The binder covers a patch of a RidA family protein from Pyruvatibacter mobilis that is built from helices and the loops between them. One stretch is rich in alanine and glycine, which leave the target's backbone close to the surface. Nearby are methionines and other hydrophobic side chains, with charged and polar residues making up much of the rest.

Target sequence: MTEVSRHNPDTLPDSARMGYTQVTTAPAGDLICMSGQVAWRRDGSPVPDSLGEQAQIAIDNVRLGLEAVGAGPANVTAMRVYVVGLTAENSAEAAGPLAGFFGGPAPCVTMIGVSSLAMPELKIEIEVMGVK

The starting design is a 93-residue minibinder that meets this surface with several strands, their loops and a helix.

Starting sequence: GLITVRLERLSDGRVRLTVNGREMRTEAAVYDPEHKRLYVVFPIEDLDLQDVVRDALREAGFEANPFFGGPSLVVILDSDYSSAVEVEAPEPR

Predicted complex (target, then binder):
């Protein structure tokens, strides 16, 4: 039994209608730790200017990292999203690629605005953890 | 009662969502040319209405997901979608 279980207790806000999960659990297995993914491509292509395009590249890199260890979106227990200068308006720009990644409600999600990332052109970084 | 949900690609390239003839505001549209996808975000603060619209669009064959950063519905389309779909759905509570 290596599947990630989702729990939305009625003592917490209704996260499922907002597209994410309050609590995840999993039986013991191989922990997946992944460095935060940004809009860098292996081929060295320039980082695009738009937050939405960067989000798509970053979540694609998350997918590639999971695939490298024989895992996928269903193995993710938590995702942290770091956005430079996060506002209600620009969070929507990231929304599409992130909402599409899980094919349903996301696992646990934390989304945080930051002042900067490691390089000035980077607008979003996505960190996941999981179990296989 | 029933409500009507209409999703259409306009001639200028925008995607319009109409619920009972009322155009819903578009919060964002993100084009991914590499994967040929268009992501369109509609703020629908009434969650009962959002559920009905989501289910109607899914029944019509579109991927539609709530967004975890706010009461919004993300509709995911092939970038070459060029048509219109209208679906009847149950009235929300």
């Amino acid at each position: 039994m290596t599947e990630v279980s989702r729990h939305n207790p009625d003592t917490l806000p209704d996260s499922a209608r907002m597209g994410y999960t309050q609590v995840t659990t999993a039986p013991a297995g191989d922990l997946i730790c992944m460095s935060g993914q940004v809009a860098w491509r292996r081929d060295g292509s320039p980082v695009p200017d738009s937050l939405g395009e960067q989000a798509q590249i970053a979540i694609d890199n998350v997918r590639l990292g999971l695939e490298a260890v024989g895992a996928g979106p269903a193995n993710v227990t938590a995702m942290r999203v770091y956005v430079v200068g996060l506002t209600a308006e620009n969070s929507a720009e990231a929304a599409g690629p992130l909402a599409g990644f899980f094919g349903g409600p996301a696992p646990c999600v934390t989304m945080i605005g930051v002042s900067s990332l490691a390089m000035p052109e980077l607008k979003i970084e996505i960190e996941v953890m999981g179990v296989k | 009662g029933l409500i009507t949900v209409r999703l259409e690609r306009l001639s200028d390239g925008r995607v319009r969502l109409t619920v009972n003839g009322r155009e819903m505001r578009t919060e964002a549209a993100v084009y991914d040319p590499e994967h040929k996808r268009l992501y369109v975000v509609f703020p629908i603060e009434d969650l009962d209405l959002q559920d009905v619209v989501r289910d109607a669009l899914r029944e019509a064959g579109f991927e539609a997901n709530p967004f975890f950063g706010g009461p919004s519905l993300v509709v995911i389309l092939d970038s070459d979608y060029s048509s219109a779909v209208e679906v009847e759905a149950p009235e929300p509570r």

The structures and binding outcomes here are computed predictions, not measurements. Each variant makes one edit to the best design so far, called the reference, and is compared with it.

## E27Q

The binder with E27Q is predicted to bind about as avidly as the reference. On the binder's third strand, E27 rests against target A92. Glutamine keeps that contact and adds a hydrogen bond to the backbone of target A88. An exposed hydrogen bond often just replaces one to water, which may be why nothing is gained. E27 stays.

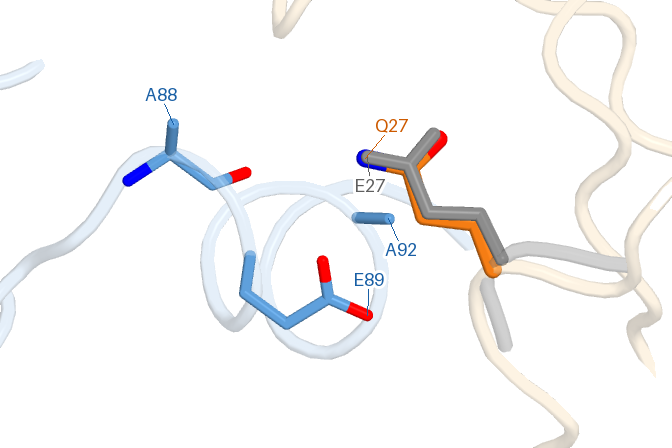
E27Q, with the old side chain in gray, the new one in orange, and target A88, E89 and A92 in blue. Each close-up shows one of several predicted models, with close polar atoms joined by dashes; the description keeps to bonds found in a majority of the models.

## E27I

E27I is expected to weaken binding. Isoleucine touches target A88 instead of A92, and the binder shifts, pulling its A28 off target A92 and its V30 off target G52 and E93. A branched, nonpolar side chain may seat this strand less well than flexible glutamate or glutamine. The edit is dropped.

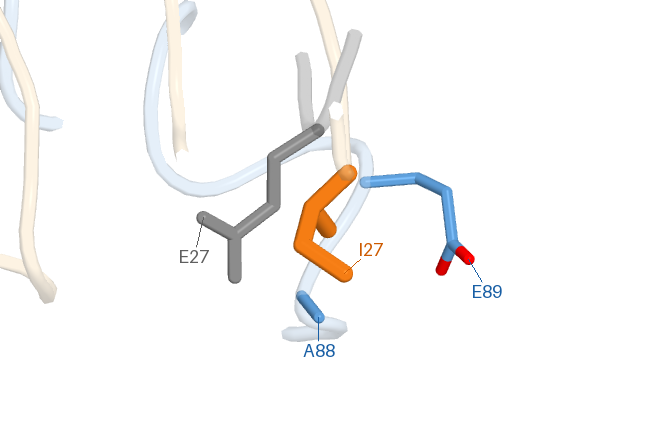
E27I near target A88 and E89, with the old binder laid onto the new pose.

## D51E

The D51E variant is predicted to bind more avidly, and it becomes the reference. Position 51 lies on the binder's first helix, where either acid forms a salt bridge with target R17. Glutamate is one carbon longer, so it may meet the arginine with less strain. The packing of binder F67 and F68 also rearranges, which leaves the cause uncertain.

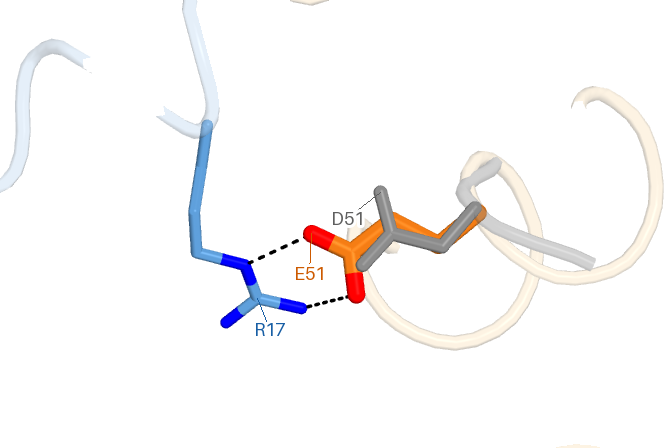
D51E beside target R17.

## H35R

With H35R, the binder is expected to hold the target about as well as the reference does. The loop histidine only grazes target Q56, D60 and R63. Arginine forms a salt bridge with D60 but also brings its positive charge near R63, and binder D32 loses a hydrogen bond to target Q56. These effects may cancel, and the reference is unchanged.

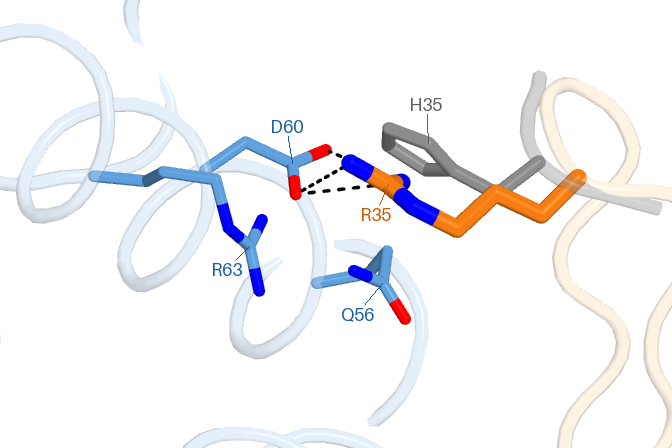
H35R with target Q56, D60 and R63.

## P71Q

The prediction is that P71Q leaves binding unchanged. The binder's loop proline leans on target M18, while glutamine finds no lasting partner. Binder L47 also loses touch with M18, so this packing seems to have some slack. P71 is retained.

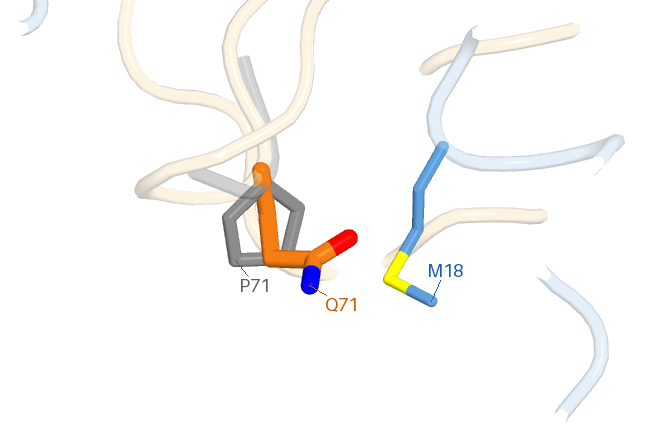
P71Q beside target M18.

## L47A

The L47A variant is predicted to bind far less avidly and is discarded. From the binder's first helix, leucine lies against target R17 and M18 and makes a backbone hydrogen bond to R17. Alanine keeps only the packing against R17. Losing the M18 contact was harmless in P71Q, so leucine's bulk may also matter for holding the helix in position.

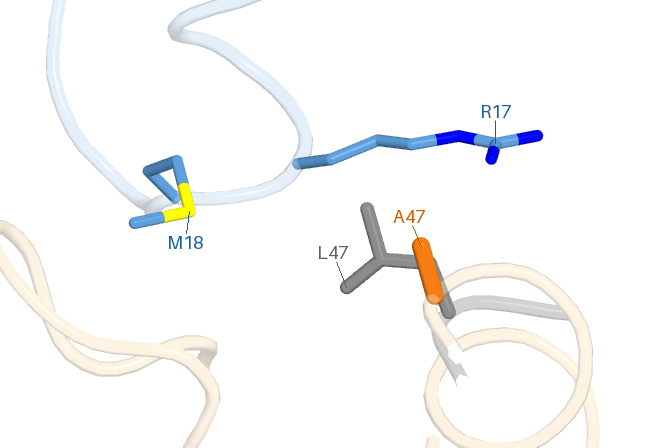
L47A with target R17 and M18.

## A84E

The binder with A84E should, by prediction, bind as avidly as the reference. Position 84 is on the binder's seventh strand, and neither residue has a consistent contact with the target. The added charge probably just faces water. The edit is not kept.

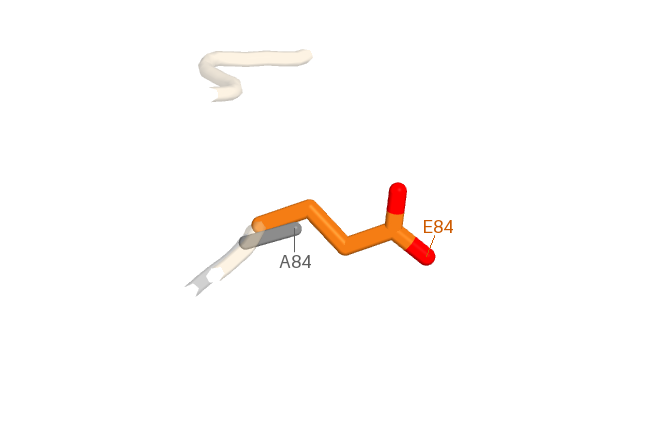
A84E, with no target residue close enough to be drawn.

## F68Y

F68Y is expected to make little difference to binding. In this binder loop, both rings nestle against target Y20, V109 and M111, and the main-chain hydrogen bond with target M18 survives. The site appears to have room for a hydroxyl without rewarding it, so F68 stays.

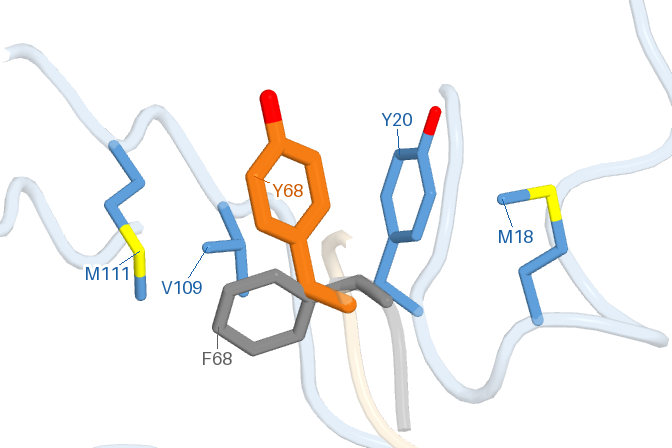
F68Y among target M18, Y20, V109 and M111.

## N65H

The N65H variant is predicted to bind more avidly, and the edit joins D51E in the reference. On the binder's fifth strand, asparagine hydrogen-bonds to the backbone of target A99. Histidine gives up that bond and lies against A99 and G103, while binder F67 regains contact with target S91 and M111. A flat ring plausibly covers this patch of small residues better than an amide does.

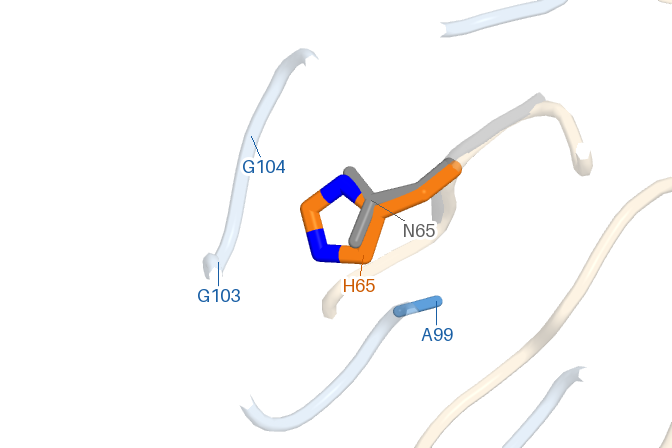
N65H with target A99, G103 and G104.

## V41P

The binder with V41P is expected to bind far less avidly than the reference. Valine, on the binder's fourth strand, touches target A95. Proline meets target A92 instead, and the binder moves, breaking contacts made by its A28 and V30. Proline lacks the backbone NH that strands use to pair, so it probably distorts the sheet. V41 stays.

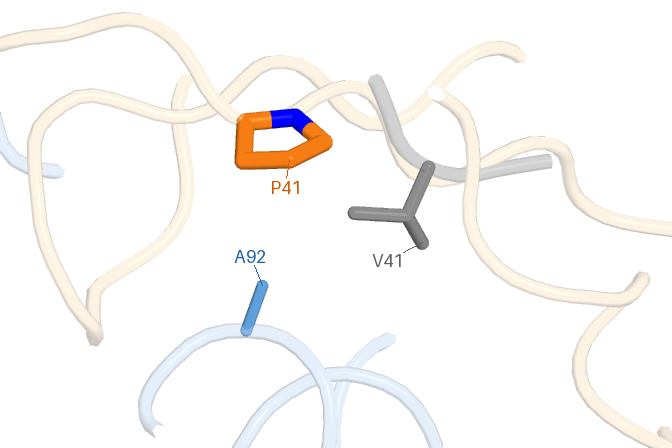
V41P near target A92, with the old binder laid onto the new pose.

## D48S

Modelled binding is about the same with D48S. On the binder's first helix, a salt bridge to target R17 becomes a hydrogen bond from serine, and binder L47 loses its backbone bond to that arginine. Binder E51 still offers R17 a negative charge, which may make D48 dispensable. The reference keeps aspartate.

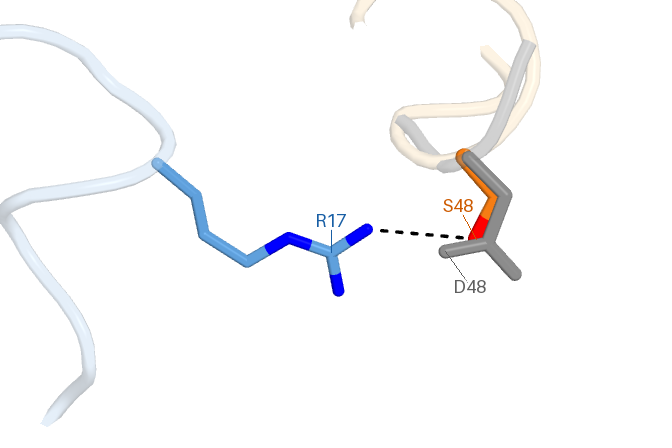
D48S beside target R17.

## Y39W

The Y39W variant is predicted to bind less avidly and is set aside. Tyrosine, on the binder's fourth strand, covers target G96 and P97 and hydrogen-bonds to target Q56. Tryptophan touches the same residues but makes no such bond. The missing hydroxyl, the larger ring or both may spoil the fit against this shallow surface.

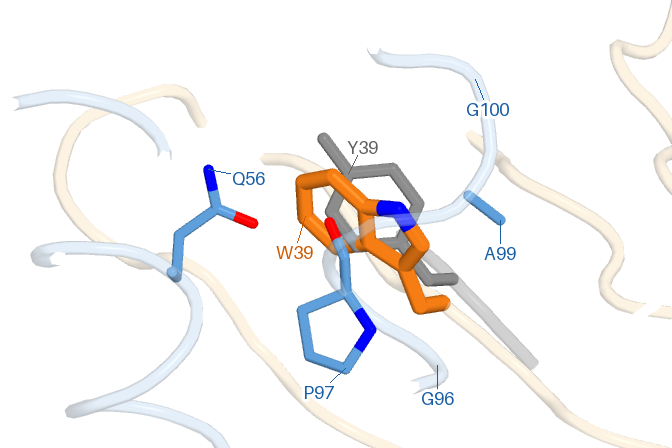
Y39W with target Q56, G96, P97, A99 and G100.

## R37T

With R37T, the binder is expected to bind far more weakly. Arginine, on its fourth strand, only brushes target G100, and threonine has no regular target contact. Yet the pose changes, and binder E27 and A28 come away from target A92. The slight direct contact does not explain so large a loss. R37 stays.

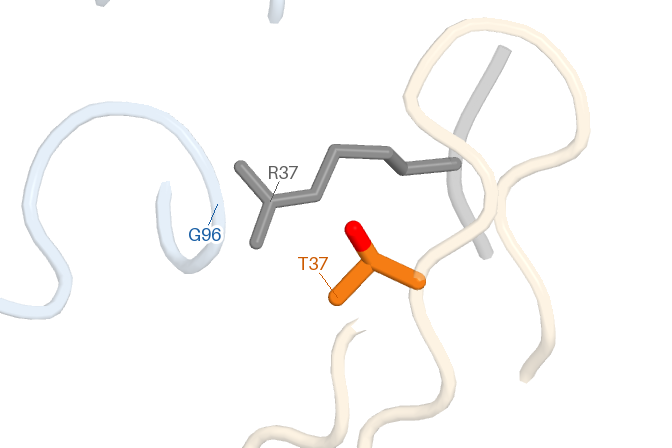
R37T near target G96, with the old binder laid onto the new pose.

## R37Y

R37Y is predicted to weaken binding greatly and is dropped. Tyrosine hardly reaches target G96 and P97, and binder E27 and A28 again lose their hold on target A92. Since a small residue and a large one both fare badly, arginine's charge or flexible reach may help position the sheet.

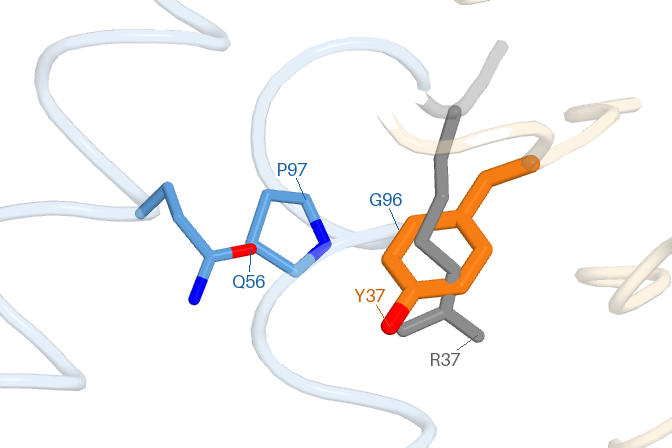
R37Y with target Q56, G96 and P97.

## D32H

The D32H variant is expected to bind less avidly than the reference. Aspartate, on the binder's third strand, touches and hydrogen-bonds to target Q56 but sits near the like charge of target D60. Histidine removes that repulsion and hydrogen-bonds to both. The contacts look better and so do not account for the result. D32 stays.

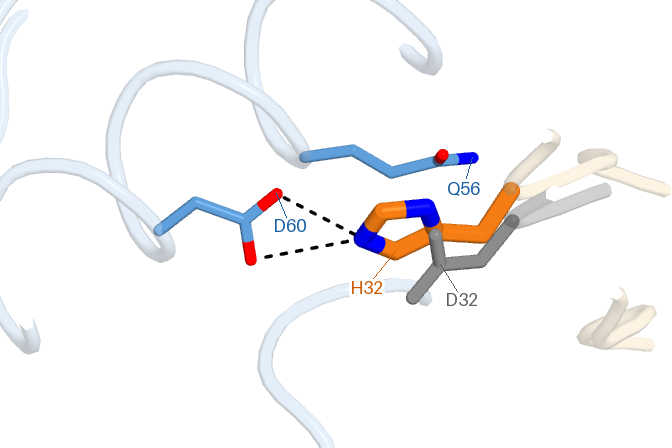
D32H with target Q56 and D60.

## H35R on a different reference

The binder with H35R, now made on top of D51E+N65H, is predicted to bind more avidly and becomes the reference. As before, a histidine that scarcely meets the target gives way to an arginine that pairs with target D60, close to target R63. This time binder E34 also forms a salt bridge with R63. The loop thus matches both target charges, which may explain why a previously neutral edit now helps.

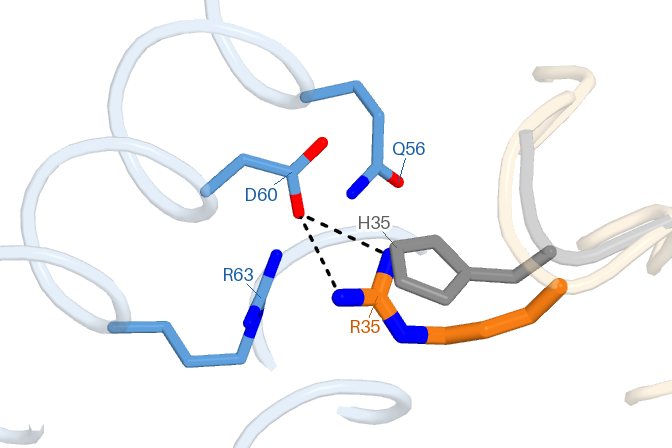
H35R beside target Q56, D60 and R63.

## F67L

The prediction is that F67L weakens binding. Phenylalanine, on the binder's fifth strand, spans target S91, A95 and M111, whereas leucine touches A92 and A95. The smaller side chain may fill this space less well, though the loss of the salt bridge between binder E34 and target R63 could also contribute. F67 is retained.

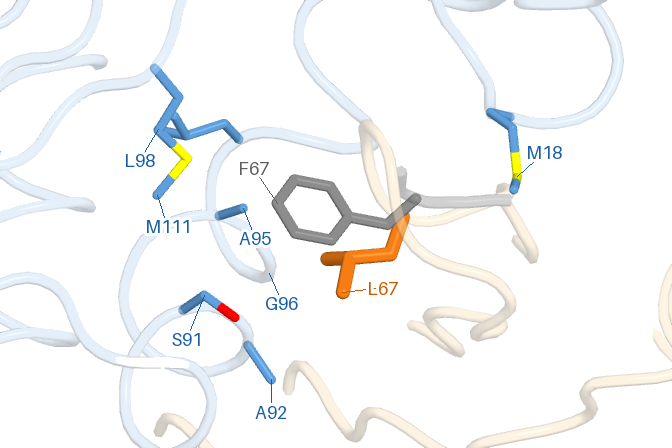
F67L among target residues including S91, A92, A95 and M111.

## D32L

The D32L variant is expected to bind far less avidly and is discarded. Leucine keeps aspartate's contact with target Q56, adds one with target E53 and removes the like charge near target D60. However, binder E34 loses its salt bridge with target R63. Taken with D32H, this suggests that aspartate helps shape the adjoining binder loop, as it often does near turns.

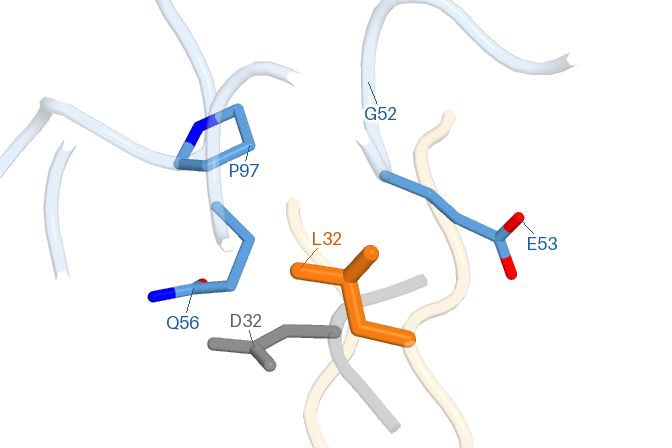
D32L with target G52, E53, Q56 and P97, with the old binder laid onto the new pose.

## R35T

The binder with R35T is predicted to bind far less avidly than the reference. Short, uncharged threonine makes no lasting contact, so the salt bridge to target D60 disappears, as does the one between binder E34 and target R63. This supports the idea that the neighboring loop charges work together. R35 stays.

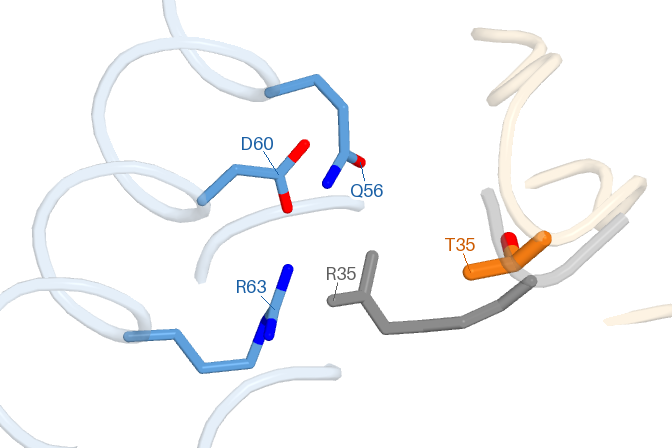
R35T with target Q56, D60 and R63.

## What this target wants from a binder

The best design overall is D51E+N65H+H35R. It is predicted to bind far better than the starting design, and its interface is modelled with confidence.

Final sequence: GLITVRLERLSDGRVRLTVNGREMRTEAAVYDPERKRLYVVFPIEDLDLQEVVRDALREAGFEAHPFFGGPSLVVILDSDYSSAVEVEAPEPR

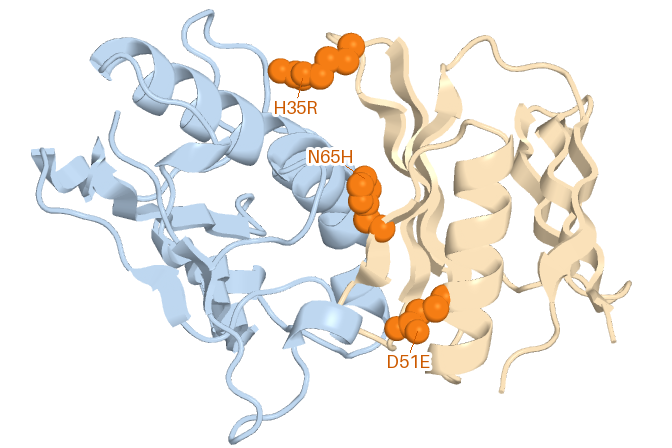
The final complex, with the target in pale blue, the binder in pale orange, and the side chains from D51E+N65H+H35R as orange spheres.

The predictions favor a binder sheet laid closely over the target's small residues from A92 to G103. That means a tyrosine at binder position 39, a strand-friendly valine at 41 and a flat histidine at 65. Aromatic rings suit the hydrophobic patch around target M111, with phenylalanine at binder position 67 and either phenylalanine or tyrosine at 68.

Around this core, they favor complementary charges with enough reach. Target R17 is best served by glutamate at binder position 51, backed by a bulky leucine at 47, while 48 can be aspartate or serine. Target D60 and R63 pair with binder R35 and E34, an arrangement that pays off here only once N65H is present.

The edits to avoid are proline at binder position 41, smaller side chains at 47 or 67, tryptophan at 39, isoleucine at 27 and threonine at 35. The predictions also favor keeping binder D32 and R37, although one faces a like charge and the other has only a modest contact, a hydrogen bond to the backbone of target G100 in the final design. Every replacement tried at either position lowers predicted binding, so a residue can matter well beyond what it visibly touches.